The binder covers a mixed surface on arsenate reductase from Donghicola, where β-strands from the start of the chain are flanked by loops and short stretches of helix. The target sequence may represent just one domain of the protein. The binder is a nanobody of 123 residues, numbered sequentially along its chain rather than by an antibody scheme.

Target sequence: MNILVLCAGNDARSILLESILNDLSPQRMTAYSAGPAPAESVPPAVLSLLEAQDQATADLEPKSWDAFTGVDAVPVDMVISLCDLSAYKAPKWPAGTPRGVWLTPDPVTEEAPLDQVYEILLRRAKAFLKHSFEIMDEGEANAALKRIGKL

Starting nanobody: QVQLQESGGGLVQAGSSLRLACAATGSTSSINSVGWYRQAPGKQRGMVAIIYSDGLPLYADSVKGRFTISRDNAKNTVYLQMNSLKPEDTATYYCHARGQPIRGLPRNPGEYWGQGTQVTVSS

A model of the two together, with the target as the first chain:
Amino acid sequence: MNILVLCAGNDARSILLESILNDLSPQRMTAYSAGPAPAESVPPAVLSLLEAQDQATADLEPKSWDAFTGVDAVPVDMVISLCDLSAYKAPKWPAGTPRGVWLTPDPVTEEAPLDQVYEILLRRAKAFLKHSFEIMDEGEANAALKRIGKL
Amino acid sequence: QVQLQESGGGLVQAGSSLRLACAATGSTSSINSVGWYRQAPGKQRGMVAIIYSDGLPLYADSVKGRFTISRDNAKNTVYLQMNSLKPEDTATYYCHARGQPIRGLPRNPGEYWGQGTQVTVSS
């Protein structure tokens, strides 16, 4: 199951959740991250935190969400946004694609501690992996994503 | 490229069993998951069962405890054992495979469908 995690800069929150999901479920889930306004690079502090958790960092880079459009792009089975993206014109994801909004404290603009942001995302990722999203319809998946987003 | 061929469909009475097979040929070493989907007339195609390359199975609630998905890696074949069949299991059954996605590379790893095999369960 291919999961697209979004935040505006794709440099902190979405990078953390991409890494966490890929670490916890390497065969069942493949997470990617992207944003409408990708940063130039992932901050060293984000990479250092993930390395301290024994997670691979070599594949982590900011990406435009446009990389997930077109016939050669990886199929997107689910979209999870970690911030308010209403100011941007999102790509049209396939009809019936489940959507979650997991608003998460911003470690850059709100100076939220990265370790606290990591623990929020880890808690949500663990709850996510307890669900069989592969067999859910869109309505069931959206309801489950909404419940997880309150953690 | 991967090619999928389903077999083992047919007409049976309620309570009977069938075993579907999905034989894969071509670049099969790149496959991460194989699943069975079904579509009844006038219905949307729905997932029945999936098996991952590590052998982890998942089942739709409507078939849990009655159907078993399994893999024979030597034959590049995935089976669906369907027990206690009901008229509502009547559908065309499709084999579906996905290639292994690469972390950090948002390129399509490949997605493949068989032609389908008909299962009809009479009451």

In the starting model, CDR3 runs across the target's Thr30 and Tyr32 and reaches the loop from Asp72 to Asp77. CDR2 sits against the target's Gln27, Arg28 and Glu134, while CDR1 also contacts Gln27. All structures and binding effects here are computed, and none comes from experiment. Each mutant is made from the best design so far and compared with it.

With Ser53→Thr in CDR2, predicted binding is essentially unchanged. Serine hydrogen-bonds to the target's Gln27, and threonine does the same. Both carry a hydroxyl, and the extra methyl group appears to add nothing useful. Ser53 stays.

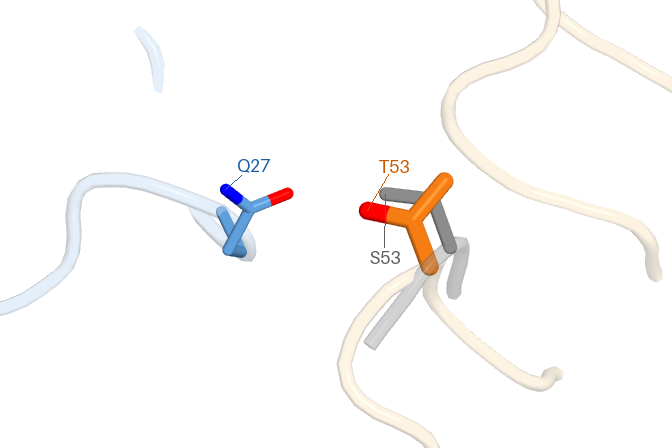
Ser53→Thr beside the target's Gln27, with the old side chain gray, the new one orange and target residues blue, as in all the close-ups. Throughout, dashed lines are the polar contacts of just the one model drawn; the text follows the consensus of the predictions, so the two can differ.

Glu111→Phe in CDR3 sends computed binding sharply down. The glutamate only grazes the target's Pro75, yet with phenylalanine the complex can no longer be modelled with confidence. So faint a contact does not explain the loss, though an effect on the loop's own shape is possible. Glu111 is retained.

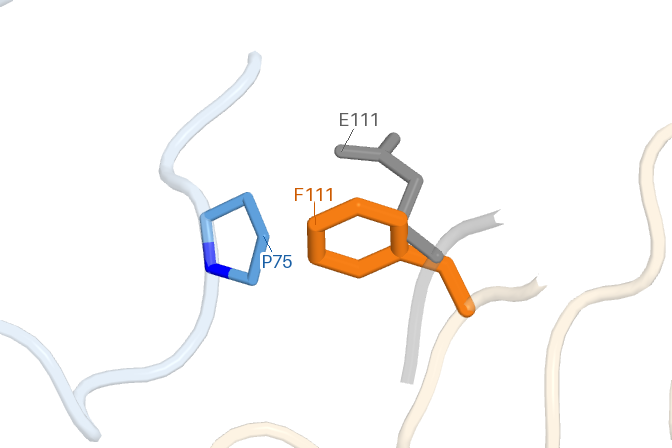
Glu111→Phe, shown with the target's Pro75.

The mutant Asn108→Phe comes out far behind in the prediction. This CDR3 asparagine makes a backbone-to-backbone hydrogen bond with the target's Asp72 and rests against Asp72 and Pro75. The mutant has no reliable placement on the target. Phenylalanine has the same backbone groups, so the difficulty may lie in fitting a large ring where the two chains run so close. The change is dropped.

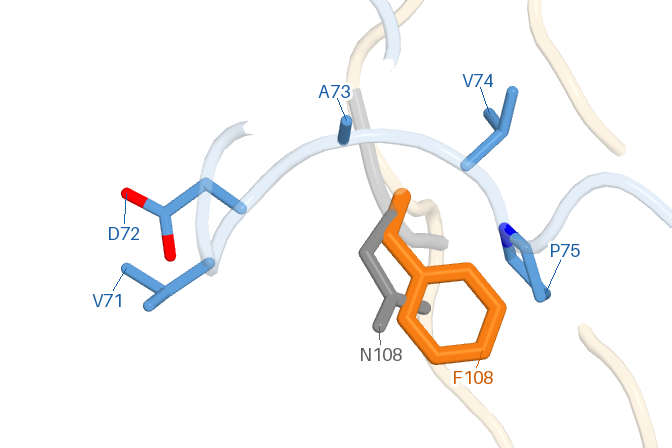
Asn108→Phe next to the target loop from Val71 to Pro75.

Predicted binding is improved by Pro101→Gly in CDR3. Proline lies against the target's Thr30, whereas glycine hydrogen-bonds to it through the backbone. The binder's neighbouring Gln100 gains hydrogen bonds to Thr30 and to the backbone of the target's Pro26, although the binder's Leu105 loses its backbone bond to the target's Tyr32. Removing the proline ring frees an amide NH and loosens the chain, which probably lets it settle along the strand. This becomes the best design so far.

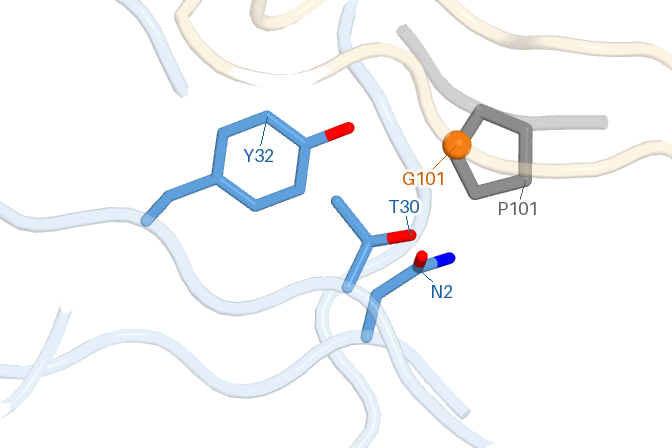
Pro101→Gly with the target's Asn2, Thr30 and Tyr32.

With Leu58→Phe + Leu105→Asn, computed binding goes up. In CDR2, Leu58 rests on the target's Glu134, and the broader phenylalanine spreads over Arg28 and Ser132 as well. In CDR3, Leu105 merely brushes the target's Tyr32, and asparagine brushes Tyr32 and Val74. Elsewhere the binder's Tyr52, Arg98 and Pro106 gain packing against the target's Glu134, Pro75 and Ala67, respectively. Against that, Gln100 loses its bond to Pro26, and Gly101 and Ile102 lose their backbone bonds to the strand. The wider aromatic contact is a plausible source of the gain, but the two changes arrive together and neither can take the credit. Both are carried forward.

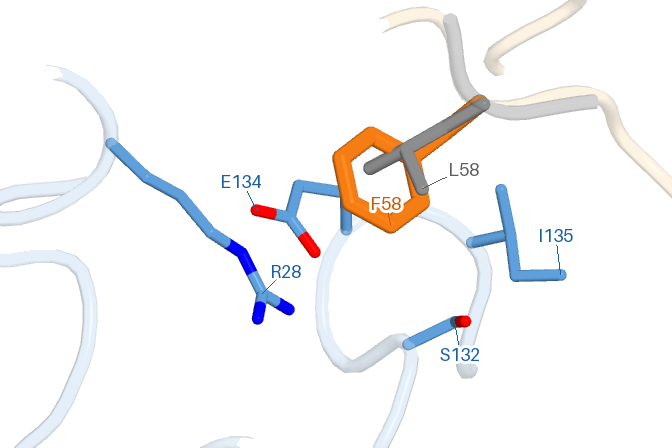
Leu58→Phe among the target's Arg28, Ser132, Glu134 and Ile135.

For Tyr59→Val + Arg98→Tyr, predicted binding is greatly reduced. The binder's Tyr59 in CDR2 only skims the target's Ile135, but Arg98 in CDR3 forms a salt bridge with the target's Asp77 and lies against Pro75. Neither replacement keeps a steady contact, and the nanobody shifts on the surface. The lost charge pair is the obvious suspect, although this mutant cannot separate the two changes. Neither is kept.

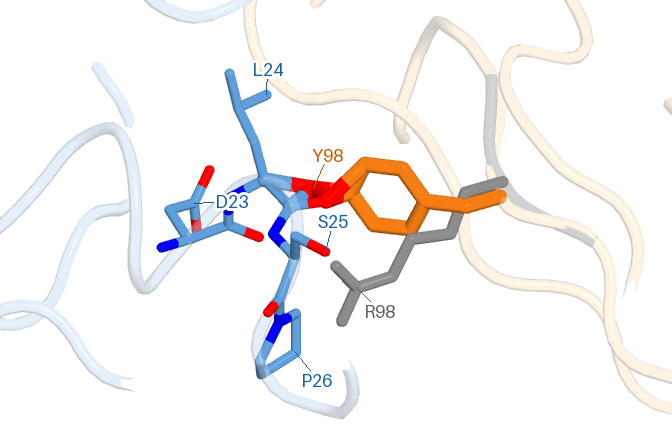
Arg98→Tyr, with the old binder laid onto the new pose, near the target's Asp23, Leu24, Ser25 and Pro26.

Arg98→Leu comes out behind in the prediction. Leucine has no charge to offer the target's Asp77, and it does not preserve the contact with Pro75 either. The binder's Asn108 and Pro109 find new contacts along the target's Val71 to Val74, evidently not enough to compensate. The site seems to need arginine's reach and positive charge, and Arg98 remains.

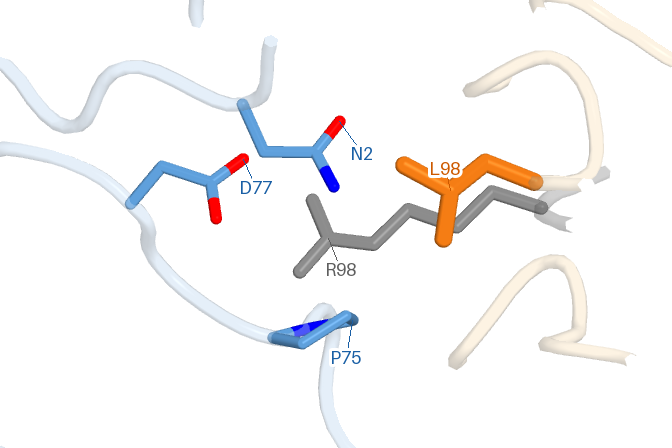
Arg98→Leu with the target's Asn2, Pro75 and Asp77.

Computed binding goes down with Gly104→Ile in CDR3. The glycine lies lightly against the target's Glu18, Tyr32, Asp59 and Lys63. Isoleucine makes firmer contact with Asp59, but the binder's Gln100 loses its hydrogen bond to Thr30, Arg103 loses its bond to the backbone of Asn22, and Arg98 leaves Pro75. A branched, greasy side chain is a poor match for these mostly charged surroundings, and it may also bend the loop away from its other contacts. The glycine stays.

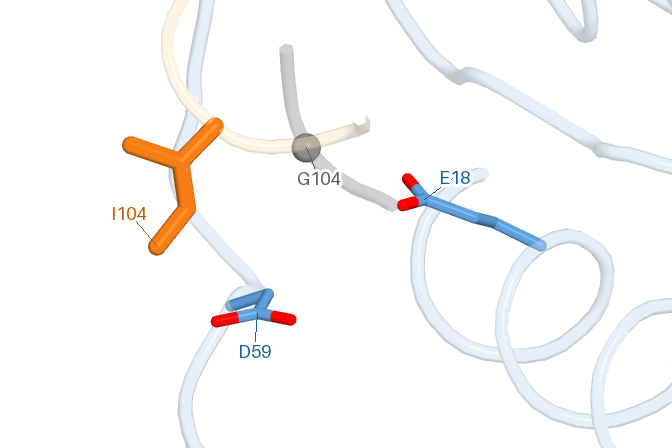
Gly104→Ile with the target's Glu18 and Asp59.

Asn32→Gly in CDR1 comes out ahead in the prediction. The asparagine hydrogen-bonds to the backbone of the target's Gln27, which glycine hardly touches. Over in CDR3, however, the bonds from Gln100 to the target's Pro26, Gly101 to Thr30 and Ile102 to Tyr32 all return, while Asn108 gives up its packing on Val74. Removing the side chain may leave CDR3 room to seat itself, which would be worth more than the local bond. This mutant is now the best design so far.

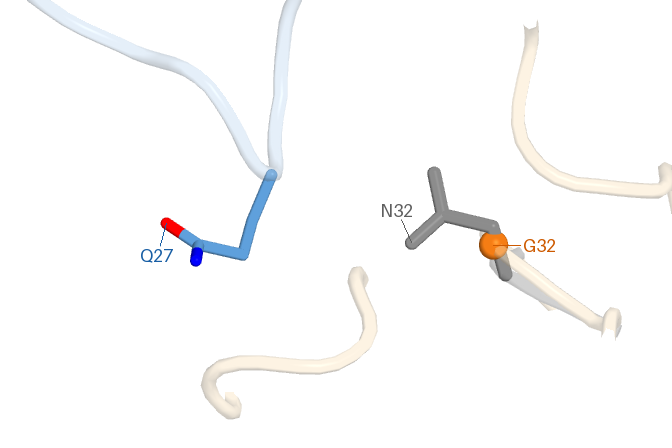
Asn32→Gly beside the target's Gln27.

With Tyr52→Phe in CDR2, predicted binding is severely reduced. Tyrosine lies against the target's Arg28 and Glu134 and hydrogen-bonds to Glu134. Phenylalanine lacks only the hydroxyl, yet it yields no trustworthy model of the complex. That suggests the bond to the glutamate helps fix CDR2 in place. Tyr52 is kept.

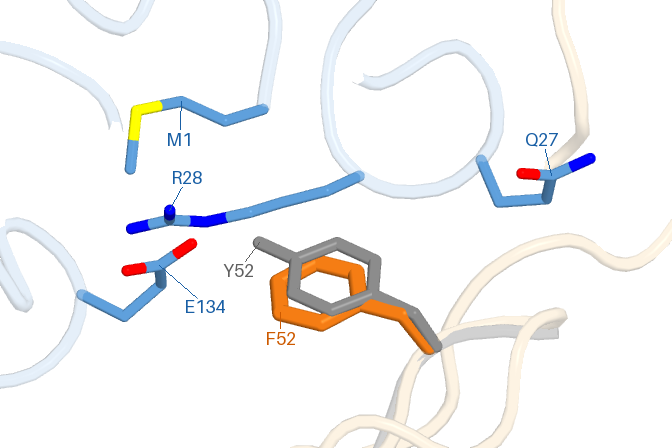
Tyr52→Phe, with the variant laid onto the earlier design's pose, near the target's Met1, Gln27, Arg28 and Glu134.

Gly101→Leu takes computed binding a long way down. Leucine packs against the target's Met1, Asn2 and Thr30, but glycine's backbone bond to Thr30 disappears, as do Gln100's bonds to Pro26 and Thr30. New hydrogen bonds from the binder's Asn105 and Asn108 do not rescue it. Since both proline and leucine fare worse than glycine, a side chain here probably obstructs the backbone's approach to the strand. Gly101 remains.

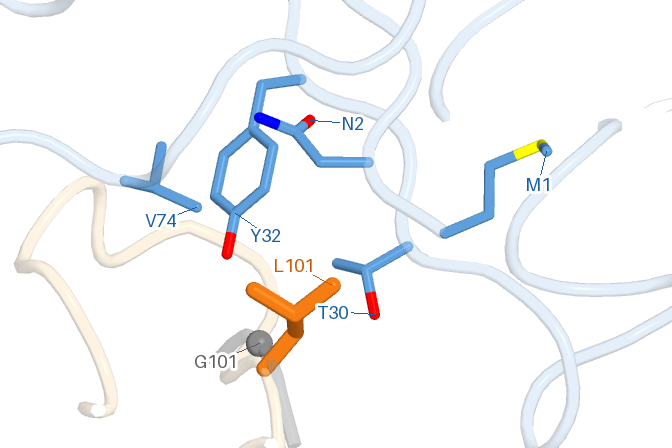
Gly101→Leu with the target's Met1, Asn2, Thr30, Tyr32 and Val74.

The CDR2 pair Tyr52→Phe + Leu56→Val falls far behind in the prediction. Here the phenylalanine can be placed, and it still lies against the target's Arg28 and Glu134, but without the hydrogen bond. The shorter valine loses leucine's contact with Arg28, and the binder's Ile50 and Arg98 come away from Glu134 and Pro75. Tyr52→Phe already does badly alone, so the valine's share is unclear. Both changes are discarded.

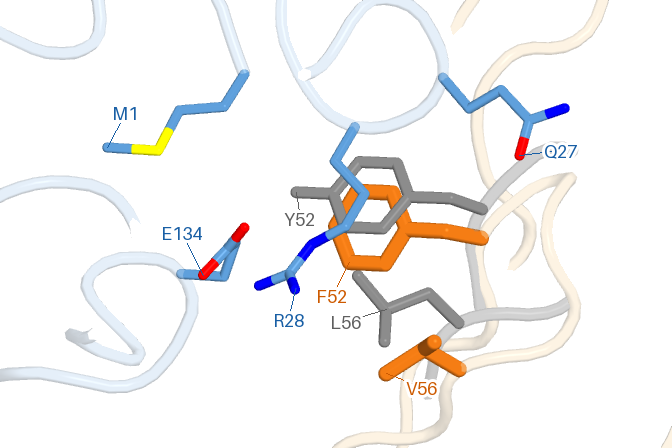
Tyr52→Phe + Leu56→Val with the target's Met1, Gln27, Arg28 and Glu134.

Predicted binding is heavily reduced by Leu56→Arg + Gly104→Glu. Leu56 normally rests on the target's Arg28, and Gly104 sits near a group that includes the target's Glu18 and Asp59. No dependable pose emerges for the mutant. Each change could bring like charges together, and glutamate adds bulk where isoleucine was already unfavorable, but the blame cannot be divided between them. Neither is adopted.

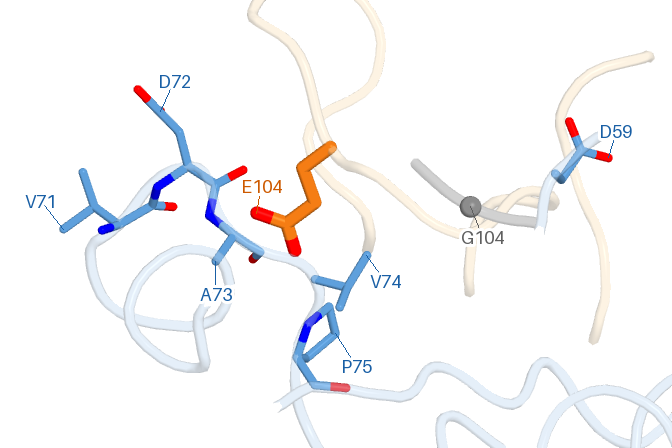
Gly104→Glu, with the variant laid onto the earlier design's pose, shown with the target's Asp59 and Val71 to Pro75.

With Arg98→Tyr on its own, computed binding goes down steeply. Tyrosine cannot reproduce the salt bridge to the target's Asp77, and the model no longer settles on a confident arrangement. This change is therefore damaging even without Tyr59→Val. Taken with the leucine result, it suggests that neither aliphatic nor aromatic bulk replaces the charge. Arg98 stays.

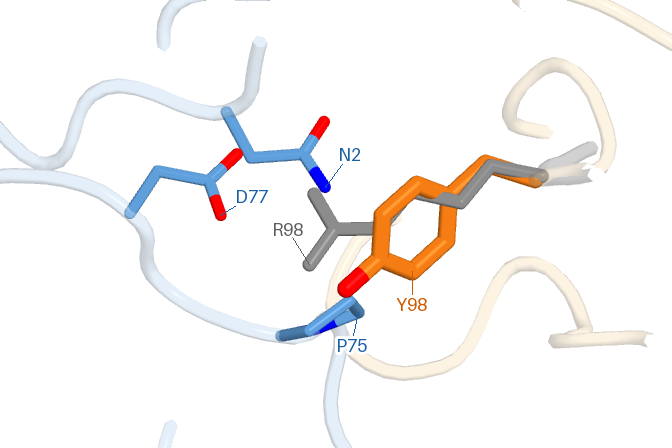
Arg98→Tyr, with the variant laid onto the earlier design's pose, near the target's Asn2, Pro75 and Asp77.

Pro106→Trp in CDR3 comes out far behind in the prediction. Proline nestles against the target's Ala67 and Phe68 and shares a backbone hydrogen bond with Val74. Tryptophan ends up elsewhere, against Asn22 and Pro26 and with a backbone bond to Asp59. The binder's Ile50, Arg98 and Gln100 also lose contacts. The indole is probably too large for proline's niche, and the loop may miss proline's rigidity. The change is not kept.

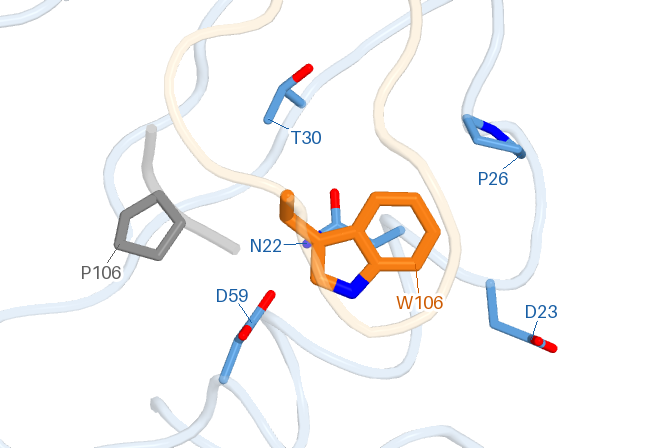
Pro106→Trp, with the old binder laid onto the new pose, among the target's Asn22, Asp23, Pro26, Thr30 and Asp59.

Asn105→Phe leaves predicted binding about the same. Asparagine is in only glancing contact with the target's Tyr32 and Val74, and phenylalanine with Tyr32 alone. The binder's Pro106 trades Ala67 for the target's Tyr32, and Arg98 loses its packing on Pro75. The side chain at 105 seems to matter little to the interface, and the asparagine is retained.

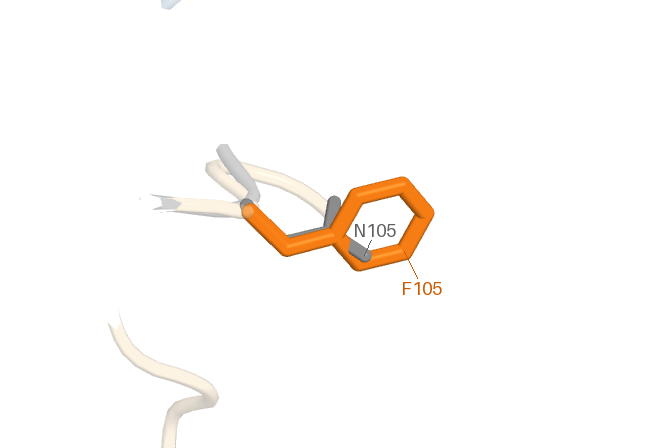
Asn105→Phe, with no target residue close enough to be drawn.

The best design overall carries Asn32→Gly + Leu58→Phe + Pro101→Gly + Leu105→Asn. Its predicted binding is greatly improved over the start, and its interface is modelled with confidence.

Final nanobody: QVQLQESGGGLVQAGSSLRLACAATGSTSSIGSVGWYRQAPGKQRGMVAIIYSDGLPFYADSVKGRFTISRDNAKNTVYLQMNSLKPEDTATYYCHARGQGIRGNPRNPGEYWGQGTQVTVSS

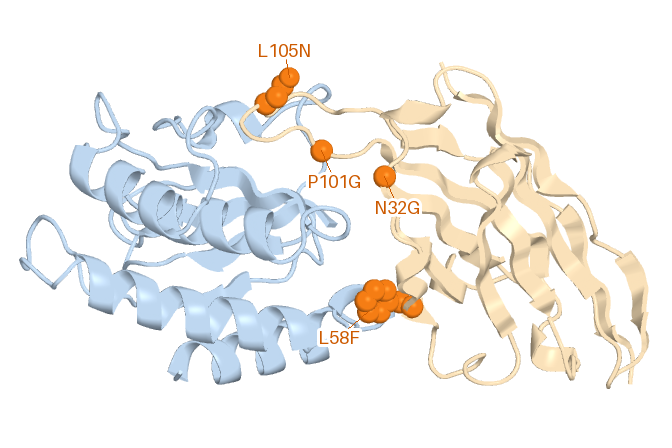
The whole final complex, with the target pale blue, the binder pale orange and the side chains that differ from the start as orange spheres.

On this target, the predictions favor a CDR3 whose backbone lies close to the surface, with binder residues 101 and 102 bonding to the target's Thr30 and Tyr32, and 106 and 108 to Val74 and Asp72. That fit goes with glycine at 101 and 104, compact proline at 106 against Ala67 and Phe68, and glycine at 32 in CDR1. The binder's Gln100 and Arg103 add hydrogen bonds, though neither was varied.

The side chains that appear to anchor the binder are a long, positive Arg98 for the target's Asp77, and Tyr52, hydroxyl included, for Glu134. Around that tyrosine, the favored design covers the target's Arg28 with Leu56 and Phe58, although their individual contributions are not isolated. Position 53 accepts serine or threonine, and 105 accepts asparagine or phenylalanine.

The predictions argue against removing Arg98's charge or Tyr52's hydroxyl, against bulky replacements at 101, 104, 106, 108 or 111, and tentatively against placing like charges together. Extra packing at one residue is a poor trade here when it costs the hydrogen bonds along the rest of CDR3.